# Reshaping a minibinder's interface with a sugar phosphotransferase EIIA protein

A histidine on a beta strand stands out in a site otherwise built from helices and loops, with arginines, leucines and methionines spread across it. The site belongs to our target, the EIIA 2 component of a phosphoenolpyruvate-dependent sugar phosphotransferase system from Bacillota.

Target sequence: MNIINENLILLDMDLQTKDDIIACIADTLEENQRLSDKKQYLADVYEREQEVSTAMGSDIAIPHALSCGVQNTSLVFLRLLKPVQWDEDWVQMVFGIAVRKENSGNEHLKILSTLARKLMNTSFTEDLLHCKNRISCLKLLEENSIHTK

Starting minibinder, 93 residues: DEEEEEREQEEIEKLLRELDEIFDFPAPDEPPPDPIDEEEFEELEKEAMKRFPNNKIIKFFLKFLKILLAEKHRRAYLLYRILKEFMPTSKLQ

Predicted starting complex, target first:
Amino acid sequence: MNIINENLILLDMDLQTKDDIIACIADTLEENQRLSDKKQYLADVYEREQEVSTAMGSDIAIPHALSCGVQNTSLVFLRLLKPVQWDEDWVQMVFGIAVRKENSGNEHLKILSTLARKLMNTSFTEDLLHCKNRISCLKLLEENSIHTK
Amino acid sequence: DEEEEEREQEEIEKLLRELDEIFDFPAPDEPPPDPIDEEEFEELEKEAMKRFPNNKIIKFFLKFLKILLAEKHRRAYLLYRILKEFMPTSKLQ
Repeated sequence: MNIINENLILLDMDLQTKDDIIACIADTLEENQRLSDKKQYLADVYEREQEVSTAMGSDIAIPHALSCGVQNTSLVFLRLLKPVQWDEDWVQMVFGIAVRKENSGNEHLKILSTLARKLMNTSFTEDLLHCKNRISCLKLLEENSIHTK
Repeated sequence: DEEEEEREQEEIEKLLRELDEIFDFPAPDEPPPDPIDEEEFEELEKEAMKRFPNNKIIKFFLKFLKILLAEKHRRAYLLYRILKEFMPTSKLQ
């Protein structure tokens, strides 16, 4: 099962706060049958956020959790219509990561590391910011080895 | 200064190549070898920001490393060691 598909890509969202963004990600995961327990996933995301904010600079945040509330490991890409304040930073692209706890911690780290490596490439992040539709956005993500295996 | 900008870019590309090697290797599922000295990490963070002021890639890397260290994953300790060797104070360690 792919960790991202067209239904997990949300473009030009008119959301106002960090909490709205995280809630939107959790709702999207639930609507696509990626969560067995949305409340547990949300709790685990906020627990991780309290340790270290996942606003990375460069207008990007990567809220994530390894959670027993996740049924299938998934990635949500959410691009905001306008930058939104996220703790001490402003973000416009958010990568919500849900990792199934029964999977090894290596899968969790592999997804984070692969994503982080690609997000350090400014050409890639500019392409995502200006991507016109969900199909071309998914193609960019797949071409850069962001996948389940 | 164009020469200084070229040197900075070359150093950052060298760091990125070393990171690619770490990211491509599977981390063993073993406990971390030693705890990270938080004061030492803060000093390295300050030195990196001093050497590369306003560099978005370095800020991103430092933030990613901080996230991984909070998760106490073995790969974070490997990345931390690369940061220590990448910074100009290696002979003061």

Every structure and binding effect here is computed, and none is measured. Each step alters the parent sequence, meaning the best design so far.

## Step 1: L16A/R75N

Binder Leu16, in helix 1, grazes target Met120, while Arg75, in helix 4, rests on target Leu109. Judged against the parent sequence, the variant's predicted hold is looser. No reliable bound structure emerges to show which shortened side chain is responsible, and neither is kept.

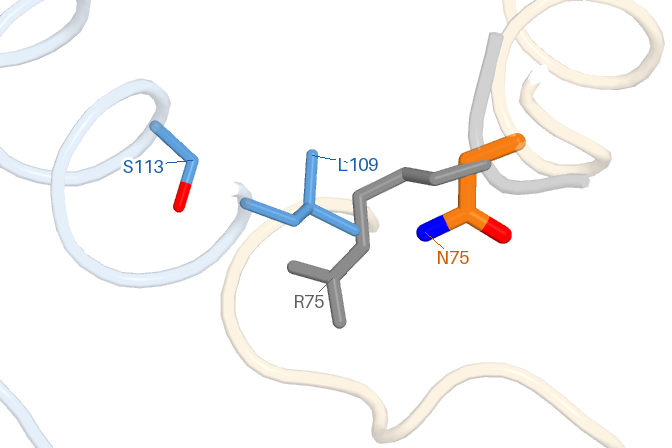
R75N near target Leu109 and Ser113, with the old side chain gray, the new one orange and target residues blue. Dashes in these pictures mark polar contacts in a single prediction; the text counts only contacts that most of the models share.

## Step 2: F64R

Binder Phe64, in helix 3, lies against target Met56, Leu112, Ser113 and Ala116. Given F64R, the variant is expected to fall far short of the parent sequence in binding. It cannot be placed with confidence, probably because this largely nonpolar patch offers little to compensate a buried charge.

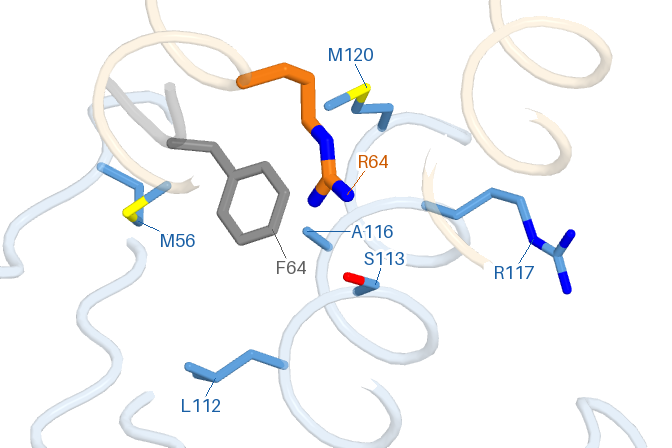
F64R among target Met56, Leu112, Ser113 and Ala116.

## Step 3: I67A/E71R

Further along helix 3, Ile67 touches target Val52, Thr54 and Met56, and Glu71 makes a salt bridge to target Arg48 and a hydrogen bond to target His64. The thing to know about this pair is that it greatly weakens the modelled interaction. The new contacts are uncertain, but alanine plausibly leaves a gap, and the new arginine may repel target Arg48.

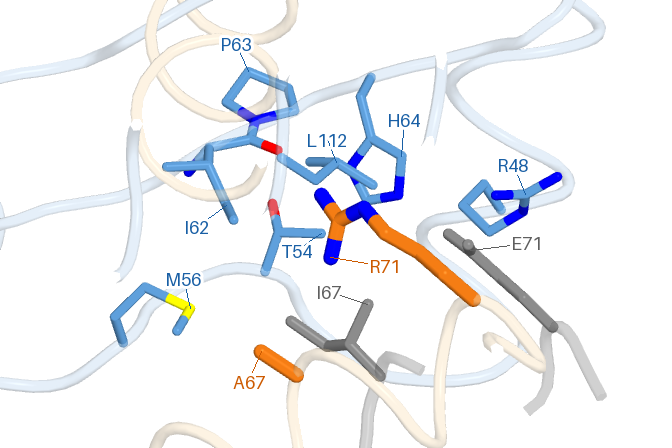
I67A/E71R with target Arg48, Thr54, Met56 and His64.

## Step 4: I67K/A70I

Binder Ile67 covers the target loop around Thr54, and Ala70, a helical turn away, brushes target Glu51 and Val52. The variant's computed hold is much looser than that of the parent sequence, with no dependable bound arrangement. Lysine may be costly to strip of water, or isoleucine may crowd the loop.

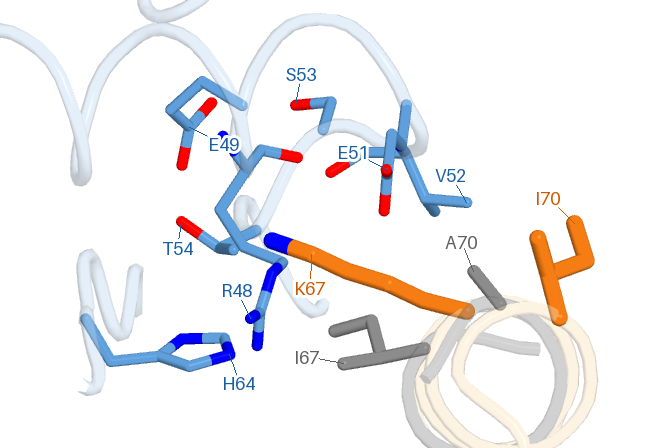
I67K/A70I beside target Glu51, Val52 and Thr54.

## Step 5: F64Y/I67L

These substitutions are conservative, and both affect binder residues that touch target Met56. The variant is expected to bind far less well than the parent sequence. Its geometry is unresolved, though an added hydroxyl or a shifted branch could each disturb a close nonpolar fit.

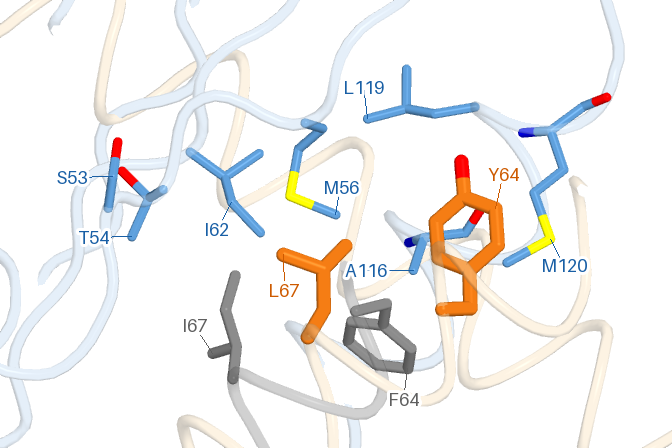
F64Y/I67L facing target Thr54, Met56, Ile62 and Ala116.

## Step 6: R75A

Binder Arg75, which leans on target Leu109, is trimmed to a methyl group. This leaves the predicted interaction about where it was, so the parent sequence stands. Alanine still reaches the same leucine, suggesting that the charge is dispensable and that step 1 reflects L16A or something particular to asparagine.

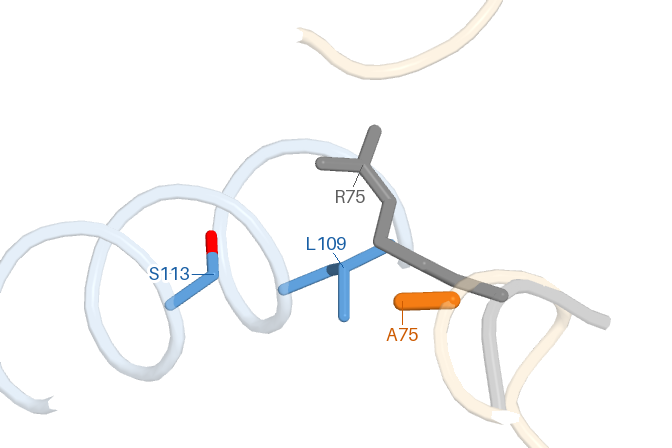
R75A next to target Leu109 and Ser113.

## Step 7: H73P

Binder His73, in the loop after helix 3, also contacts target Leu109. With proline there, the modelled hold is far looser than that of the parent sequence, and no trustworthy complex results. Proline restricts the backbone and lacks an amide hydrogen, so it may distort the loop as well as remove the histidine's contact.

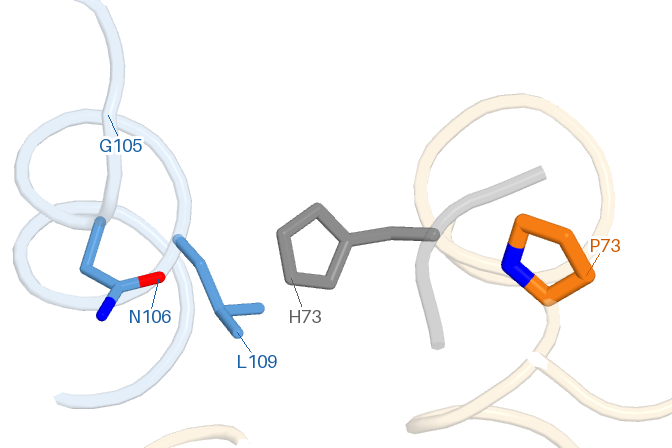
H73P near target Gly105, Asn106 and Leu109.

## Step 8: L16K/F61Y

Binder Leu16 skims target Met120, and Phe61, in helix 3, sits against it. The variant is expected to fall short of the parent sequence in binding. Tyr61 keeps the methionine contact, while Lys16 finds no lasting partner on the target. A hydroxyl in nonpolar surroundings could be the cost, but the contacts do not settle this.

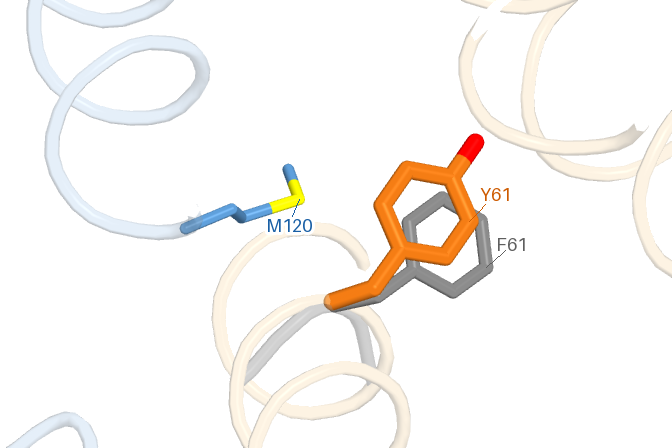
F61Y beside target Met120.

## Step 9: F60I/K63N

In helix 3, Phe60 spans target Met56, Ala116, Leu119 and Met120. Binder Lys63 touches target Met56 and hydrogen-bonds to the target backbone at Ser53 and Ala55. Together the substitutions strengthen the predicted interaction, and both enter the parent sequence.

Ile60 retains its predecessor's partners except target Ala116, and Asn63 bonds to the backbone of target Met56. Binder Lys59 now meets target Gly57, binder Ile67 trades target Met56 for Ile62, and binder Phe61 eases off target Met120. Smaller side chains may let the helix settle better against the target loop, although neither can be credited alone.

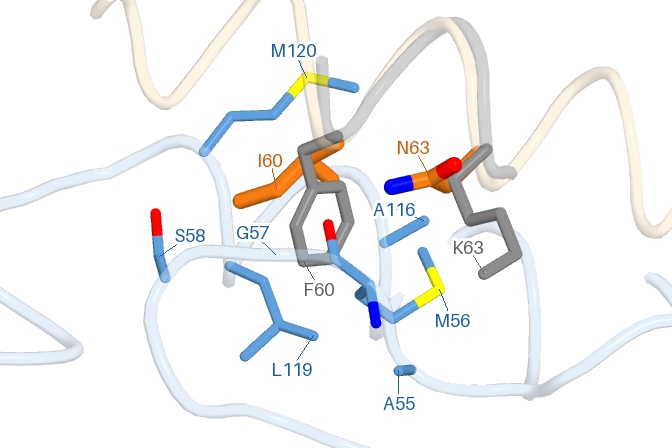
F60I/K63N with target Ala55, Met56, Leu119 and Met120.

## Step 10: N63H/E71I

Binder Asn63 bonds to the target's Met56 backbone, and binder Glu71 now engages target Arg48, His64 and His108. Against the updated parent sequence, the variant's predicted hold is much looser, and its placement is uncertain. Isoleucine can supply neither a salt bridge nor side-chain hydrogen bonds, and histidine may not reproduce asparagine's geometry.

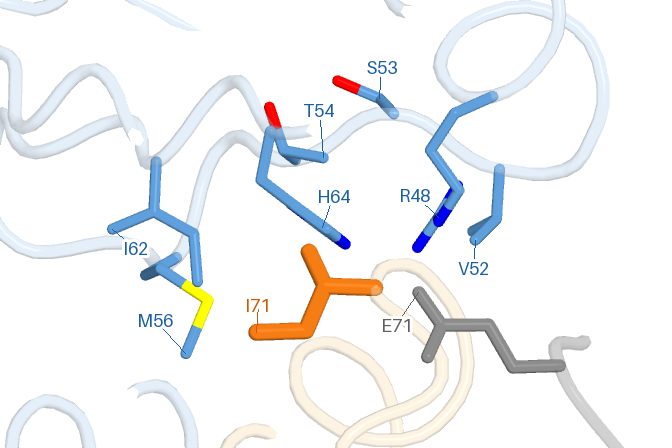
E71I among target Arg48, Thr54, Ile62 and His64.

## Step 11: L16K/K56Q

Binder Leu16 lightly touches target Arg117 and Met120. Lys56, in helix 3, contacts target Ser58 and hydrogen-bonds to target Thr125. The variant is expected to surpass the parent sequence in binding, and both substitutions are carried forward.

Gln56 preserves the lysine's contacts and adds a hydrogen bond to the backbone of target Leu119, whereas Lys16 only grazes target Met120. Binder Asp24 regains a salt bridge to target Arg117, and binder Ile60 reaches target Ala116. The new backbone bond is a plausible explanation, especially as L16K also appears in step 8, but K56Q is not tested alone.

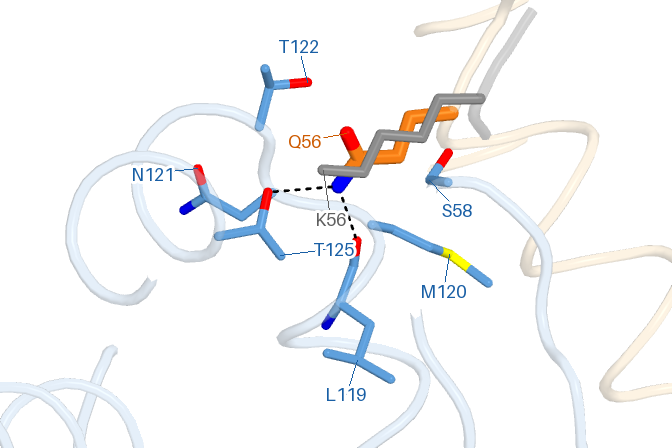
K56Q near target Ser58, Leu119 and Thr125.

## Step 12: D20Y/N63M

Asp20, in helix 1, forms a salt bridge with target Arg117, and binder Asn63 holds the target's Met56 backbone. Replacing both sharply weakens the computed interaction. There is no reliable structure to inspect, but tyrosine lacks the charge and methionine lacks the hydrogen-bond donor, so either loss could matter.

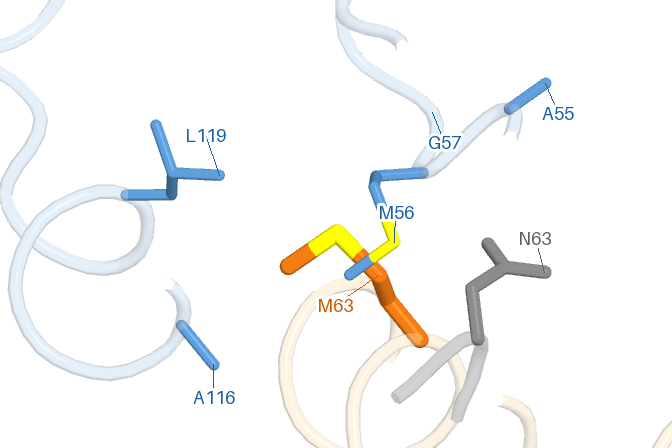
N63M alongside target Ala55, Met56 and Gly57.

## Step 13: L19V/F23Y

On helix 1, Leu19 rests on target Met120, and Phe23 on target Ser113 and Arg117. The variant's modelled hold is far looser than that of the parent sequence.

Tyr23 adds a hydrogen bond to the target's Ser113 backbone, but Val19 scarcely reaches the target. Binder Gln56 swaps its bonds to target Leu119 and Thr125 for one to target Ser58, and binder Asp24 loses its salt bridge. Gains elsewhere, including a salt bridge from binder Lys59 to target Asp89, apparently fail to repay these losses.

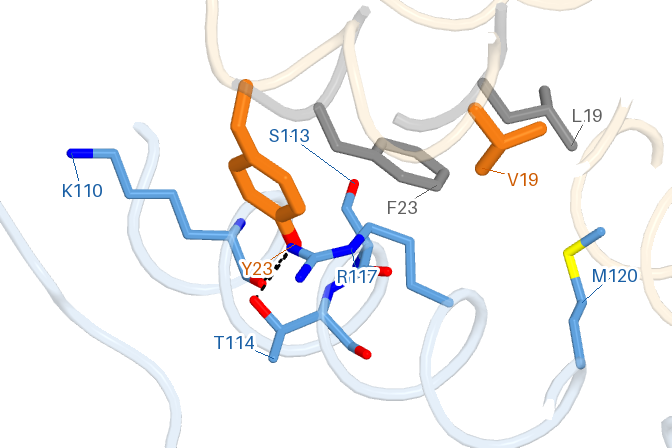
L19V/F23Y facing target Ser113, Arg117 and Met120.

## Step 14: F61A

Binder Phe61 makes only glancing contact with target Met120 at this stage. Given F61A, the variant is expected to trail the parent sequence in binding. Alanine makes similarly faint contact, so the interface does not explain the result. The ring may instead support the binder's own helices.

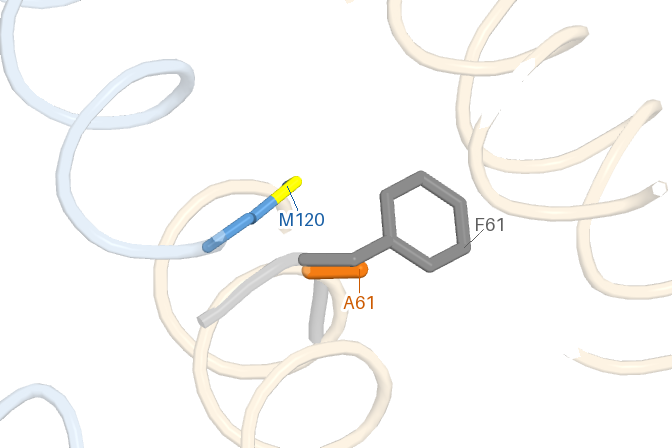
F61A opposite target Met120.

## Step 15: L19N/F61Y

Binder Leu19 presses on target Met120, while binder Phe61 just brushes it. This pair greatly weakens the predicted interaction and leaves the bound arrangement in doubt. Both substitutions bring polar groups toward a greasy methionine, which probably suits it poorly, though their effects cannot be separated.

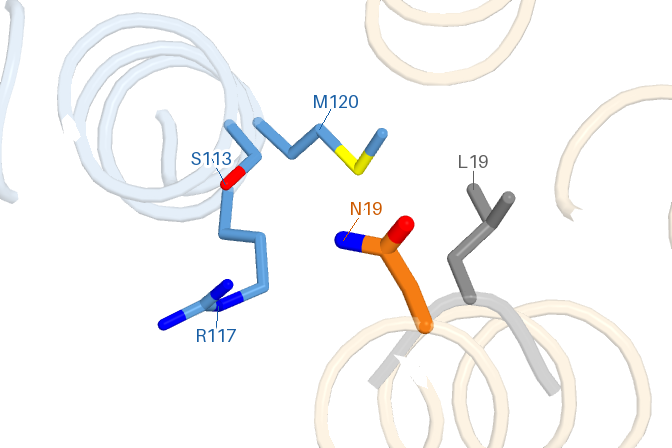
L19N with target Ser113, Arg117 and Met120.

## Step 16: F61K/E71Q

Binder Phe61 borders target Met120, and binder Glu71 links target Arg48, His64 and His108. The variant's computed hold is much looser than that of the parent sequence, with no credible complex. Glutamine keeps glutamate's shape but gives up the salt bridge, while lysine puts charge in a nonpolar position. Either could account for the drop.

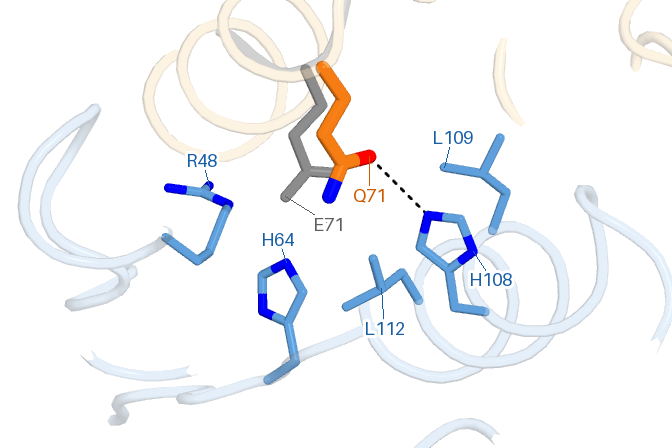
E71Q beside target Arg48, His64 and His108.

## Step 17: L19Y

Binder Leu19, lying against target Met120, becomes aromatic. The variant is expected to outdo the parent sequence in binding and takes its place.

Tyr19 contacts target Arg117 and Met120 and hydrogen-bonds to the target's Ser113 backbone. Binder Asp20 closes on target Arg117, binder Phe61 returns to target Met120, and binder Phe23 shifts from target Arg117 to Leu109, although binder Asp24 loses its salt bridge. Unlike valine or asparagine, tyrosine probably has the size to cover the methionine while delivering a polar tip to a partner.

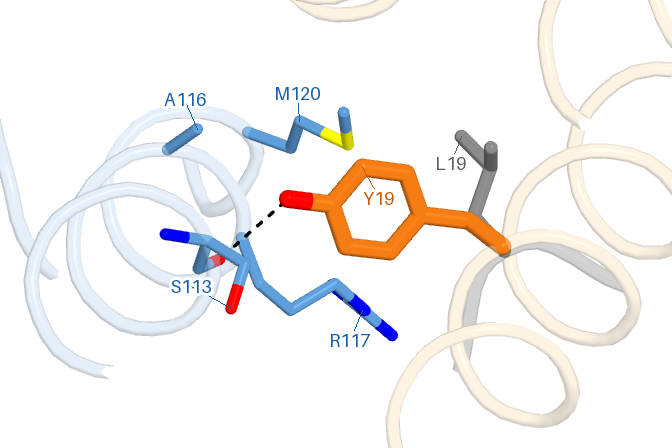
L19Y among target Ser113, Ala116, Arg117 and Met120.

## Step 18: I60E

Binder Ile60 nestles among target Met56, Ala116, Leu119 and Met120. Glutamate here severely weakens the modelled interaction and is not kept. Its contacts cannot be assigned reliably, but a carboxylate would likely shed water without finding a countercharge in this pocket.

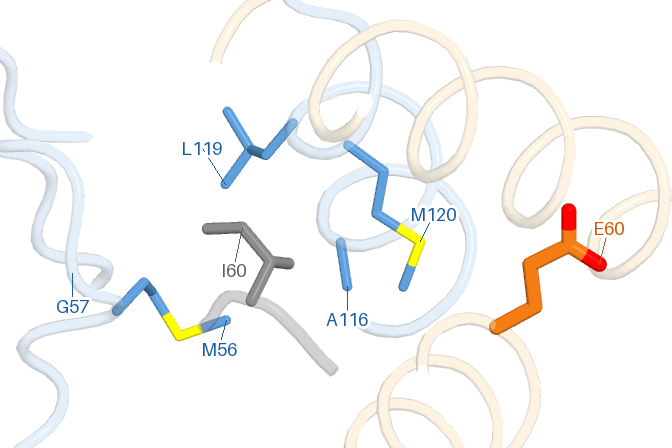
I60E with target Met56, Ala116, Leu119 and Met120.

## What this target wants from a binder

The best design comes from step 17 and carries L16K/L19Y/K56Q/F60I/K63N. It is predicted to bind far better than the starting design, with a confidently modelled interface.

Final sequence: DEEEEEREQEEIEKLKREYDEIFDFPAPDEPPPDPIDEEEFEELEKEAMKRFPNNQIIKIFLNFLKILLAEKHRRAYLLYRILKEFMPTSKLQ

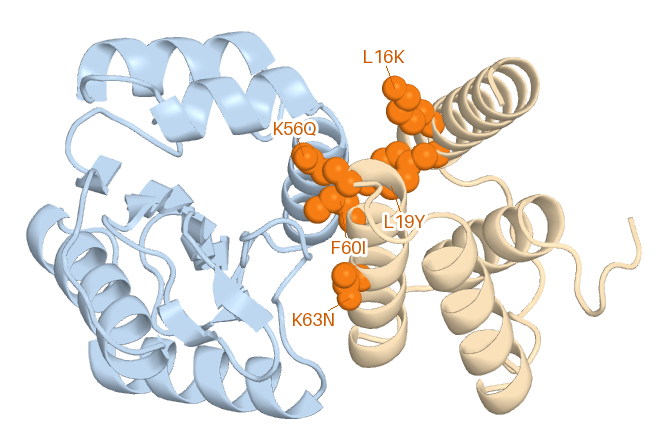
The final complex, with the target pale blue, the binder pale orange and side chains that differ from the start as orange spheres.

The predictions favor a nonpolar stripe on binder helix 3: Ile60 against target Met56, Leu119 and Met120, Phe64 against target Leu112 and Ala116, and Ile67 against target Thr54 and Ile62. Around it, they favor polar groups with definite partners. Binder Gln56 and Asn63 offer amides to the target backbone, while binder Asp20 and Glu71 pair with target Arg117 and Arg48, respectively. The evidence for these polar positions and for Ile67 comes from paired substitutions, so individual contributions remain uncertain.

Single substitutions support tyrosine at binder position 19 and phenylalanine over alanine at 61, while position 75 tolerates alanine. The predictions argue against charge in the nonpolar stripe, proline at 73 and, more tentatively, small side chains at 19 or loss of the acid at 71. Even conservative changes at 64 and 67 deserve caution, since together they bring a large predicted loss in binding.